The target was the N-acetyltransferase GCN5 from Rhodobacterales.

Target sequence: MDVRIRPLVRDDSAAVGRIFFLAVHEGTRTAYTAAERLAWAGETIDLASWATRVAQLQGRVAELNGEPVGVMTIDARGYIDLAFVLPSCAGRGIGARLLRACAARAADLGATALSAHASLVARPFFEAQGWHVEAQEIVERRGVPLRRFRMTGPLPTDR

Starting minibinder: GVTQKEFDEAFEKNYEKNVALLMREKSKVPDPSIELTAAFMWSEKEKGFVLKISGPGLPEVEFKL

All structures and outcomes here were computed predictions, not assay measurements.

The first round changed binder Ala38 to Arg, and computed binding went down sharply. Ala38, in the binder's first strand, had made a backbone hydrogen bond with target Ile138. Arg formed a salt bridge with target Glu140, but the backbone bond disappeared, as did binder Tyr15's packing and binder Asp8's hydrogen bond to target Gln136. The long side chain probably unsettled the strand pairing, so Ala stayed.

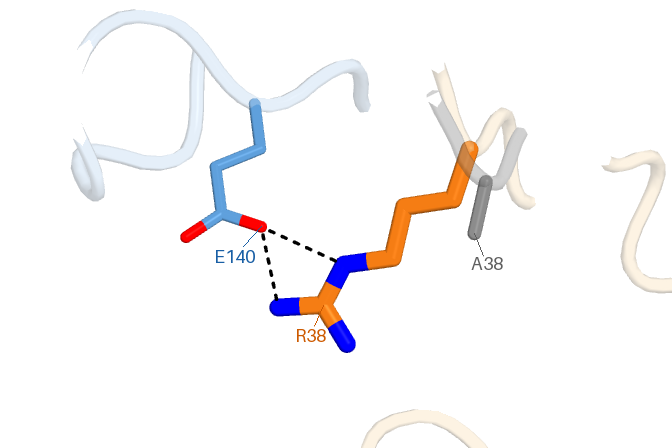
Ala38 to Arg near target Glu140, with the old binder laid onto the new pose, the old side chain gray, the new one orange and target residues blue. Throughout, dashed lines are the polar contacts of just the one model drawn; the description keeps to bonds found in a majority of the models.

Phe7 to Tyr and Glu12 to Arg, both in the binder's helix, together scored about level with the working design. Tyr still lay against target Ala135 and Gln136 and added a hydrogen bond to the Gln136 backbone, while position 12 lost its salt bridge to target Arg147. The gain and loss may have cancelled, or both may have been minor. Neither swap was kept.

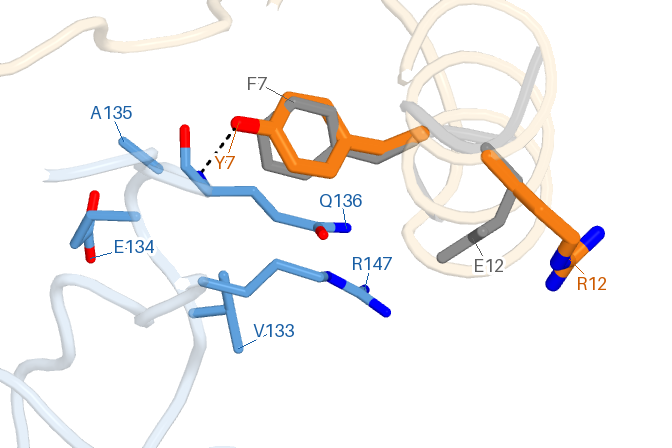
Phe7 to Tyr and Glu12 to Arg, with target Ala135, Gln136 and Arg147.

Next came Pro56 to Lys in a binder loop, which left computed binding essentially unchanged. Neither residue made lasting contact with the target, and binder Glu35 lost its packing against target Glu140 at no evident cost. Pro remained.

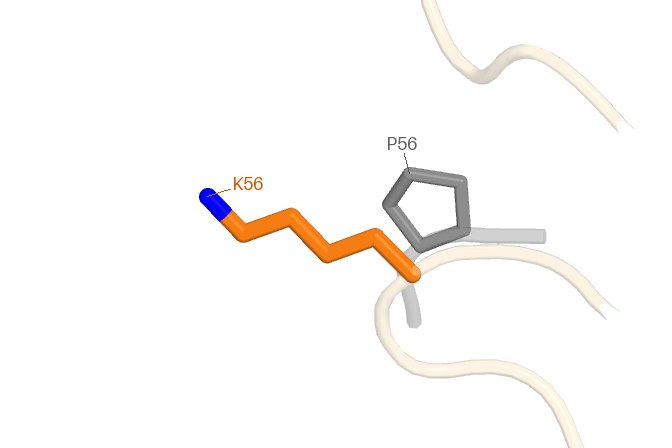
Pro56 to Lys, with no target residue close enough to draw.

Another binder loop swap, Ser33 to Glu, was expected neither to help nor to hurt. Like Ser, Glu found no steady partner on the target, so its charge presumably had little to contribute. It was dropped.

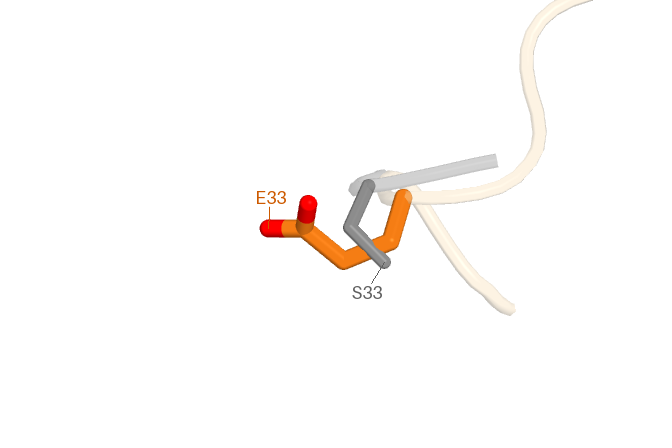
Ser33 to Glu, with no target residue in drawing range.

With Glu12 to Lys and Tyr15 to Val in its helix, the binder scored far below the working design, and both swaps were discarded. Lys gave up the salt bridge with target Arg147. Tyr15 had rested against target Ile138 and Arg147, whereas the short Val only grazed Ile138. Since a positive charge at position 12 had been tolerated alongside Tyr7, the missing ring was the likelier cause, although this round did not separate the two.

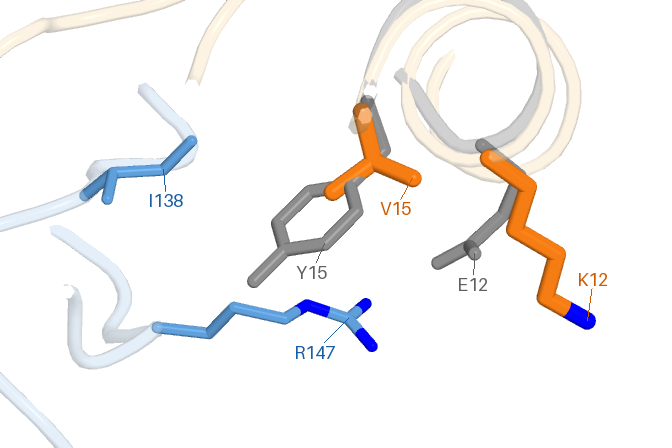
Glu12 to Lys and Tyr15 to Val beside target Ile138 and Arg147.

The following round paired Ala38 to Val with Ala39 to Arg in the binder's first strand, and computed binding fell. Val preserved the backbone bond to target Ile138. Ala39 had hardly reached the target, while Arg packed against Ala135 and Glu137 and formed a salt bridge with the latter, but it also came close to target Arg150. Repulsion there, or the extra bulk at position 38, may have outweighed the new contacts. Both alanines stayed.

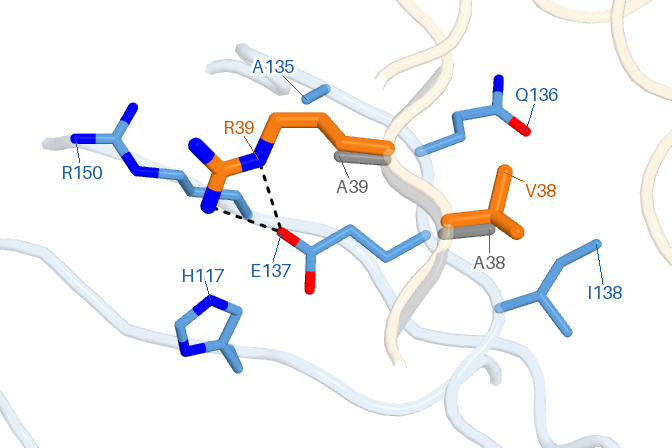
Ala38 to Val and Ala39 to Arg, with target Ala135, Glu137, Ile138 and Arg150.

Changing Arg24 to Met in the binder's helix made no real difference to computed binding. Neither side chain engaged the target steadily, and although binder Val19 slipped off target Ile138, that seemed to matter little. The swap was not carried forward.

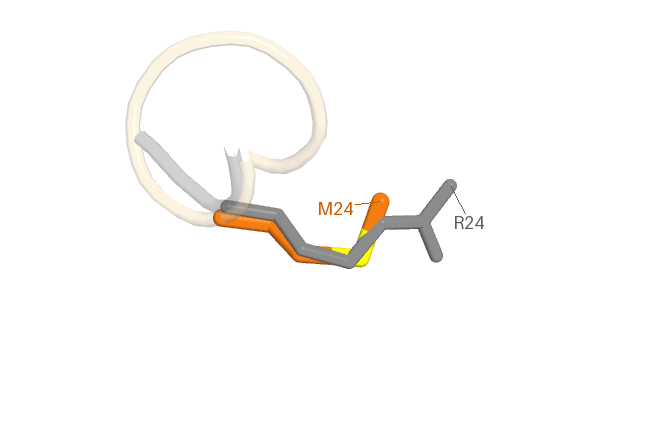
Arg24 to Met, with no target residue near enough to show.

Asn18 to Trp, in the same helix, scored on a par with the working design and was set aside. Asn had only brushed target Ile138, and the much larger Trp did no more, while binder Val19 again lost its contact there. Added hydrophobic bulk apparently had nowhere useful to pack.

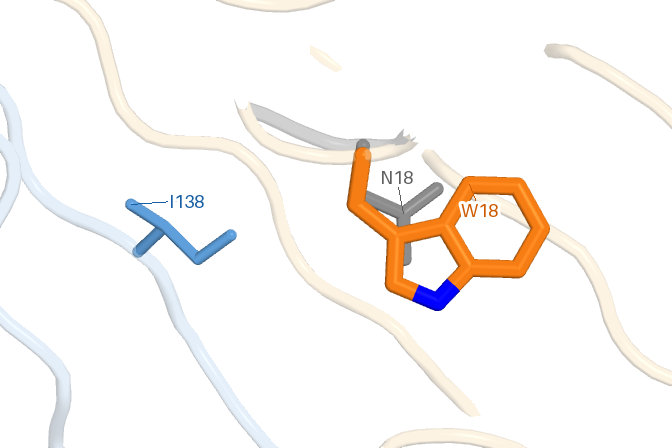
Asn18 to Trp next to target Ile138.

Lys26 to Tyr in the binder's helix, together with Glu35 to Tyr in the following loop, was expected to hurt badly. The original residues had formed complementary salt bridges with adjacent target residues, Lys26 with Glu140 and Glu35 with Arg141. Tyr26 still hydrogen-bonded to Glu140 and Tyr35 still lay against Arg141, but both charge pairs were gone. Neutral contact seemed a poor substitute at this patch, and the charged residues were retained.

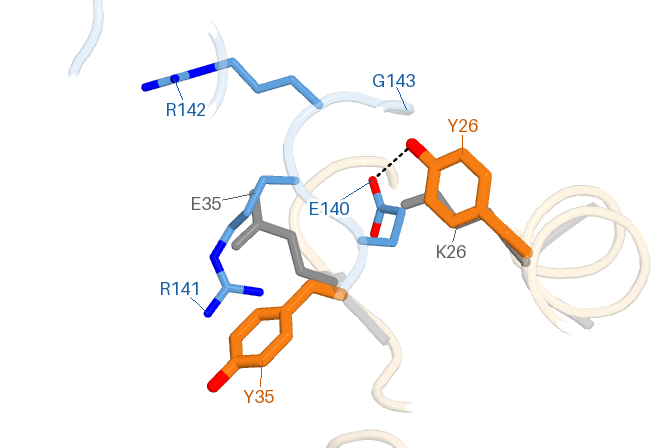
Lys26 to Tyr and Glu35 to Tyr, with target Glu140 through Gly143.

Computed binding held steady after Gln4 to Ala, near the start of the binder's helix. Gln had made only glancing contact with target Arg123, Val133 and Gln136, so there was probably little to lose when Ala fell short of them. The working design kept Gln.

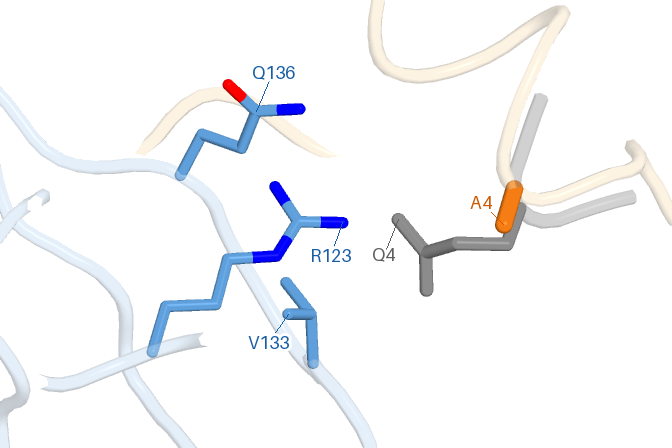
Gln4 to Ala, with target Arg123, Val133 and Gln136.

The next round combined Val19 to Leu and Met23 to Phe in the binder's helix, and computed binding went up. Leu packed against target Ile138 and Pro145, as Val had. Met had rested only on target Gly143, whereas Phe covered Glu140, Gly143 and Pro145. A flat ring plausibly suited the surface around a glycine and a proline, and Leu generally favors a helix more than Val does, but neither swap could be credited alone. Both entered the working design.

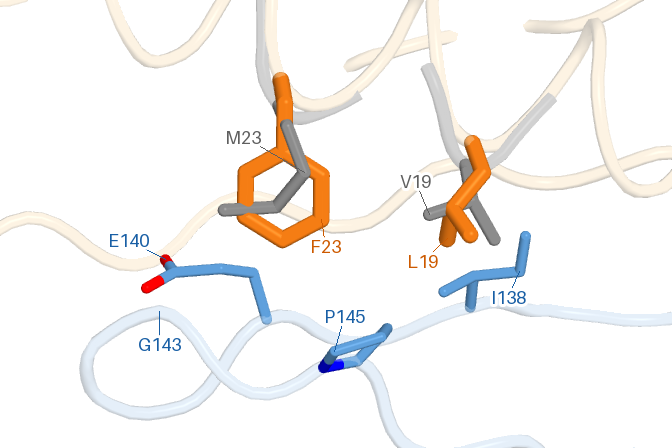
Val19 to Leu and Met23 to Phe, with target Ile138, Glu140, Gly143 and Pro145.

On that background, binder Phe23 to Leu and Thr37 to Val scored about the same as the working design. Leu23 lost the ring's packing and merely skimmed target Glu140. In the strand, Val37 contacted target Val139 as well as Glu137, which Thr had already reached. Better strand packing may have offset the loss in the helix, or Phe23 may have mattered less than its contacts suggested. The pair was not adopted.

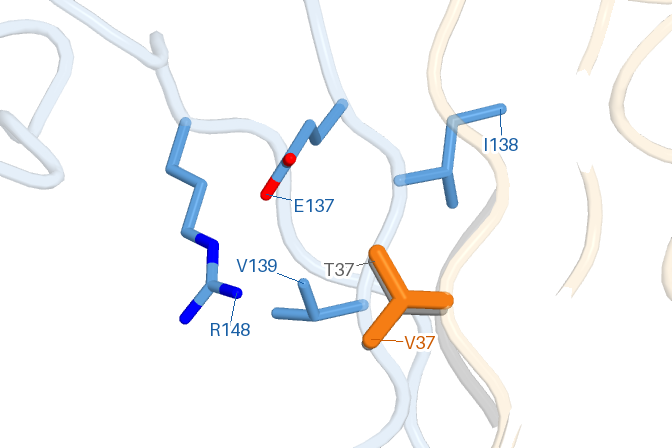
Thr37 to Val, with target Glu137, Ile138, Val139 and Arg148.

Binder Tyr15 to Phe and Glu35 to Arg sent computed binding steeply down, and neither was kept. Phe held on to target Ile138 but no longer packed against Arg147. Arg35 replaced the salt bridge to target Arg141 with two positive charges side by side. Both rounds that removed Glu35 had thus fared very poorly, suggesting a need for an acid there, though each included a second swap.

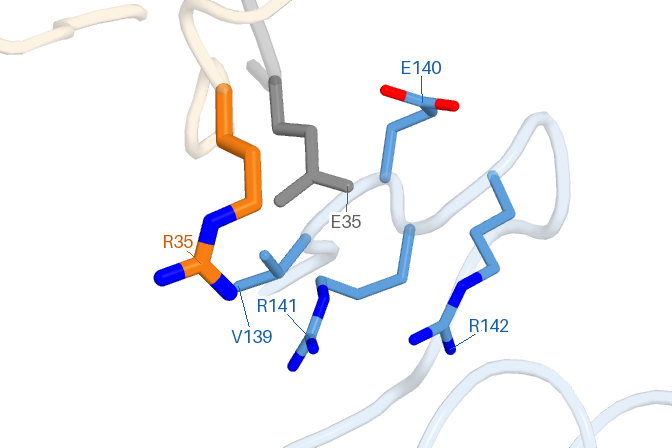
Glu35 to Arg, with target Val139 through Arg142.

Phe7 to Leu, made alone in the binder's helix, scored above the working design and was carried forward. Phe had packed against target Val133, Ala135 and Gln136, while Leu touched that stretch only lightly. Meanwhile, binder Gln4 gained a hydrogen bond to the backbone of target Val133. The smaller side chain may have let this end of the helix settle more comfortably, but the contacts did not clearly explain the gain.

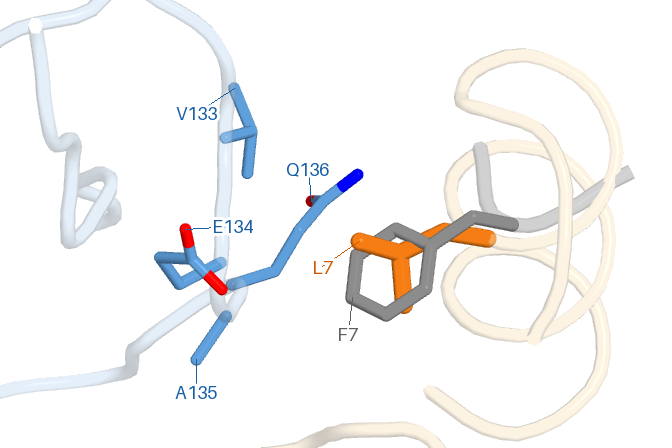
Phe7 to Leu alongside target Val133 through Gln136.

Binder Gln4 to Ala was then tried with Leu7 in place, and computed binding stayed about where it was. The hydrogen bond to target Val133 vanished and Ala only grazed Arg123, while binder Leu7 now packed against target Ala135 and Gln136. That hydrogen bond therefore looked dispensable, or at least replaceable by packing. Gln4 remained.

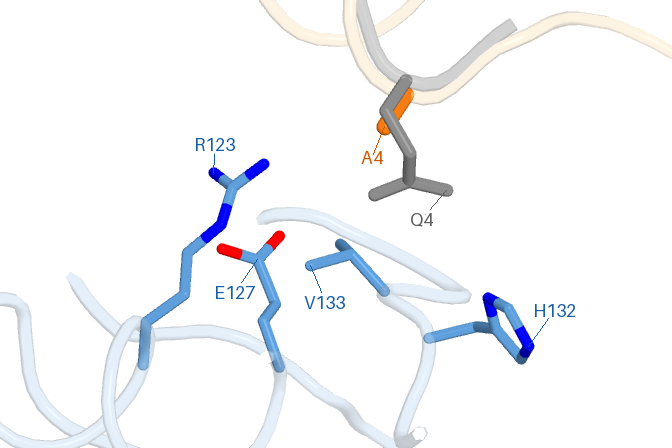
Gln4 to Ala, with target Arg123, Glu127, His132 and Val133.

Returning Leu7 to Phe while changing Phe11 to Tyr, both in the binder's helix, was expected to hurt. Phe7 packed along target Val133 through Gln136, and binder Gln4 lost its hydrogen bond. Tyr11 kept contact with target Gln136 and Arg147 but lost Ile138. Undoing the earlier gain at position 7 could have accounted for the drop, so the cost of the added hydroxyl was uncertain. Both swaps were rejected.

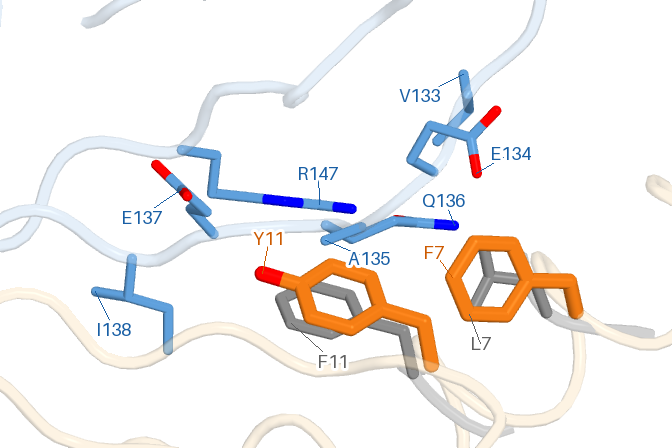
Leu7 to Phe and Phe11 to Tyr, with target Val133 through Ile138 and Arg147.

The best design overall carried Phe7 to Leu, Val19 to Leu and Met23 to Phe. It scored above the starting binder, and its interface was predicted with confidence.

Final sequence: GVTQKELDEAFEKNYEKNLALLFREKSKVPDPSIELTAAFMWSEKEKGFVLKISGPGLPEVEFKL

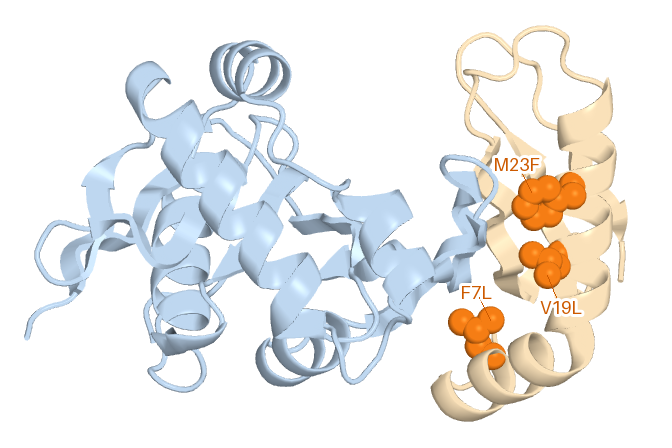
The whole final complex, with the target pale blue, the binder pale orange and the side chains that differ from the start as orange spheres.

For this target, the predictions favored a binder that paired a strand with the target's own and laid a helix alongside. Binder Leu36, Ala38 and Phe40 made backbone hydrogen bonds with target Glu140, Ile138 and Gln136, respectively, and small side chains did best at binder positions 38 and 39. From the helix, Phe11, Tyr15, Leu19 and Leu22 surrounded target Ile138 with aromatic and aliphatic surface. Leu was preferred to Phe at binder position 7, and Leu19 with Phe23 was favored as a pair near target Pro145, though the ring was not shown to be essential.

Around that core, the predictions favored matched charges, especially binder Lys26 against target Glu140 and binder Glu35 against target Arg141. Binder Asp8 paired with target Arg123 but was never varied, and the bridge from binder Glu12 to target Arg147 looked more negotiable. The clearest thing to avoid was Arg at binder position 38. Paired swaps also argued against shrinking Tyr15, neutralizing Lys26 and Glu35 together, or putting Arg at binder position 35 or 39, where it faced one of the target's own arginines.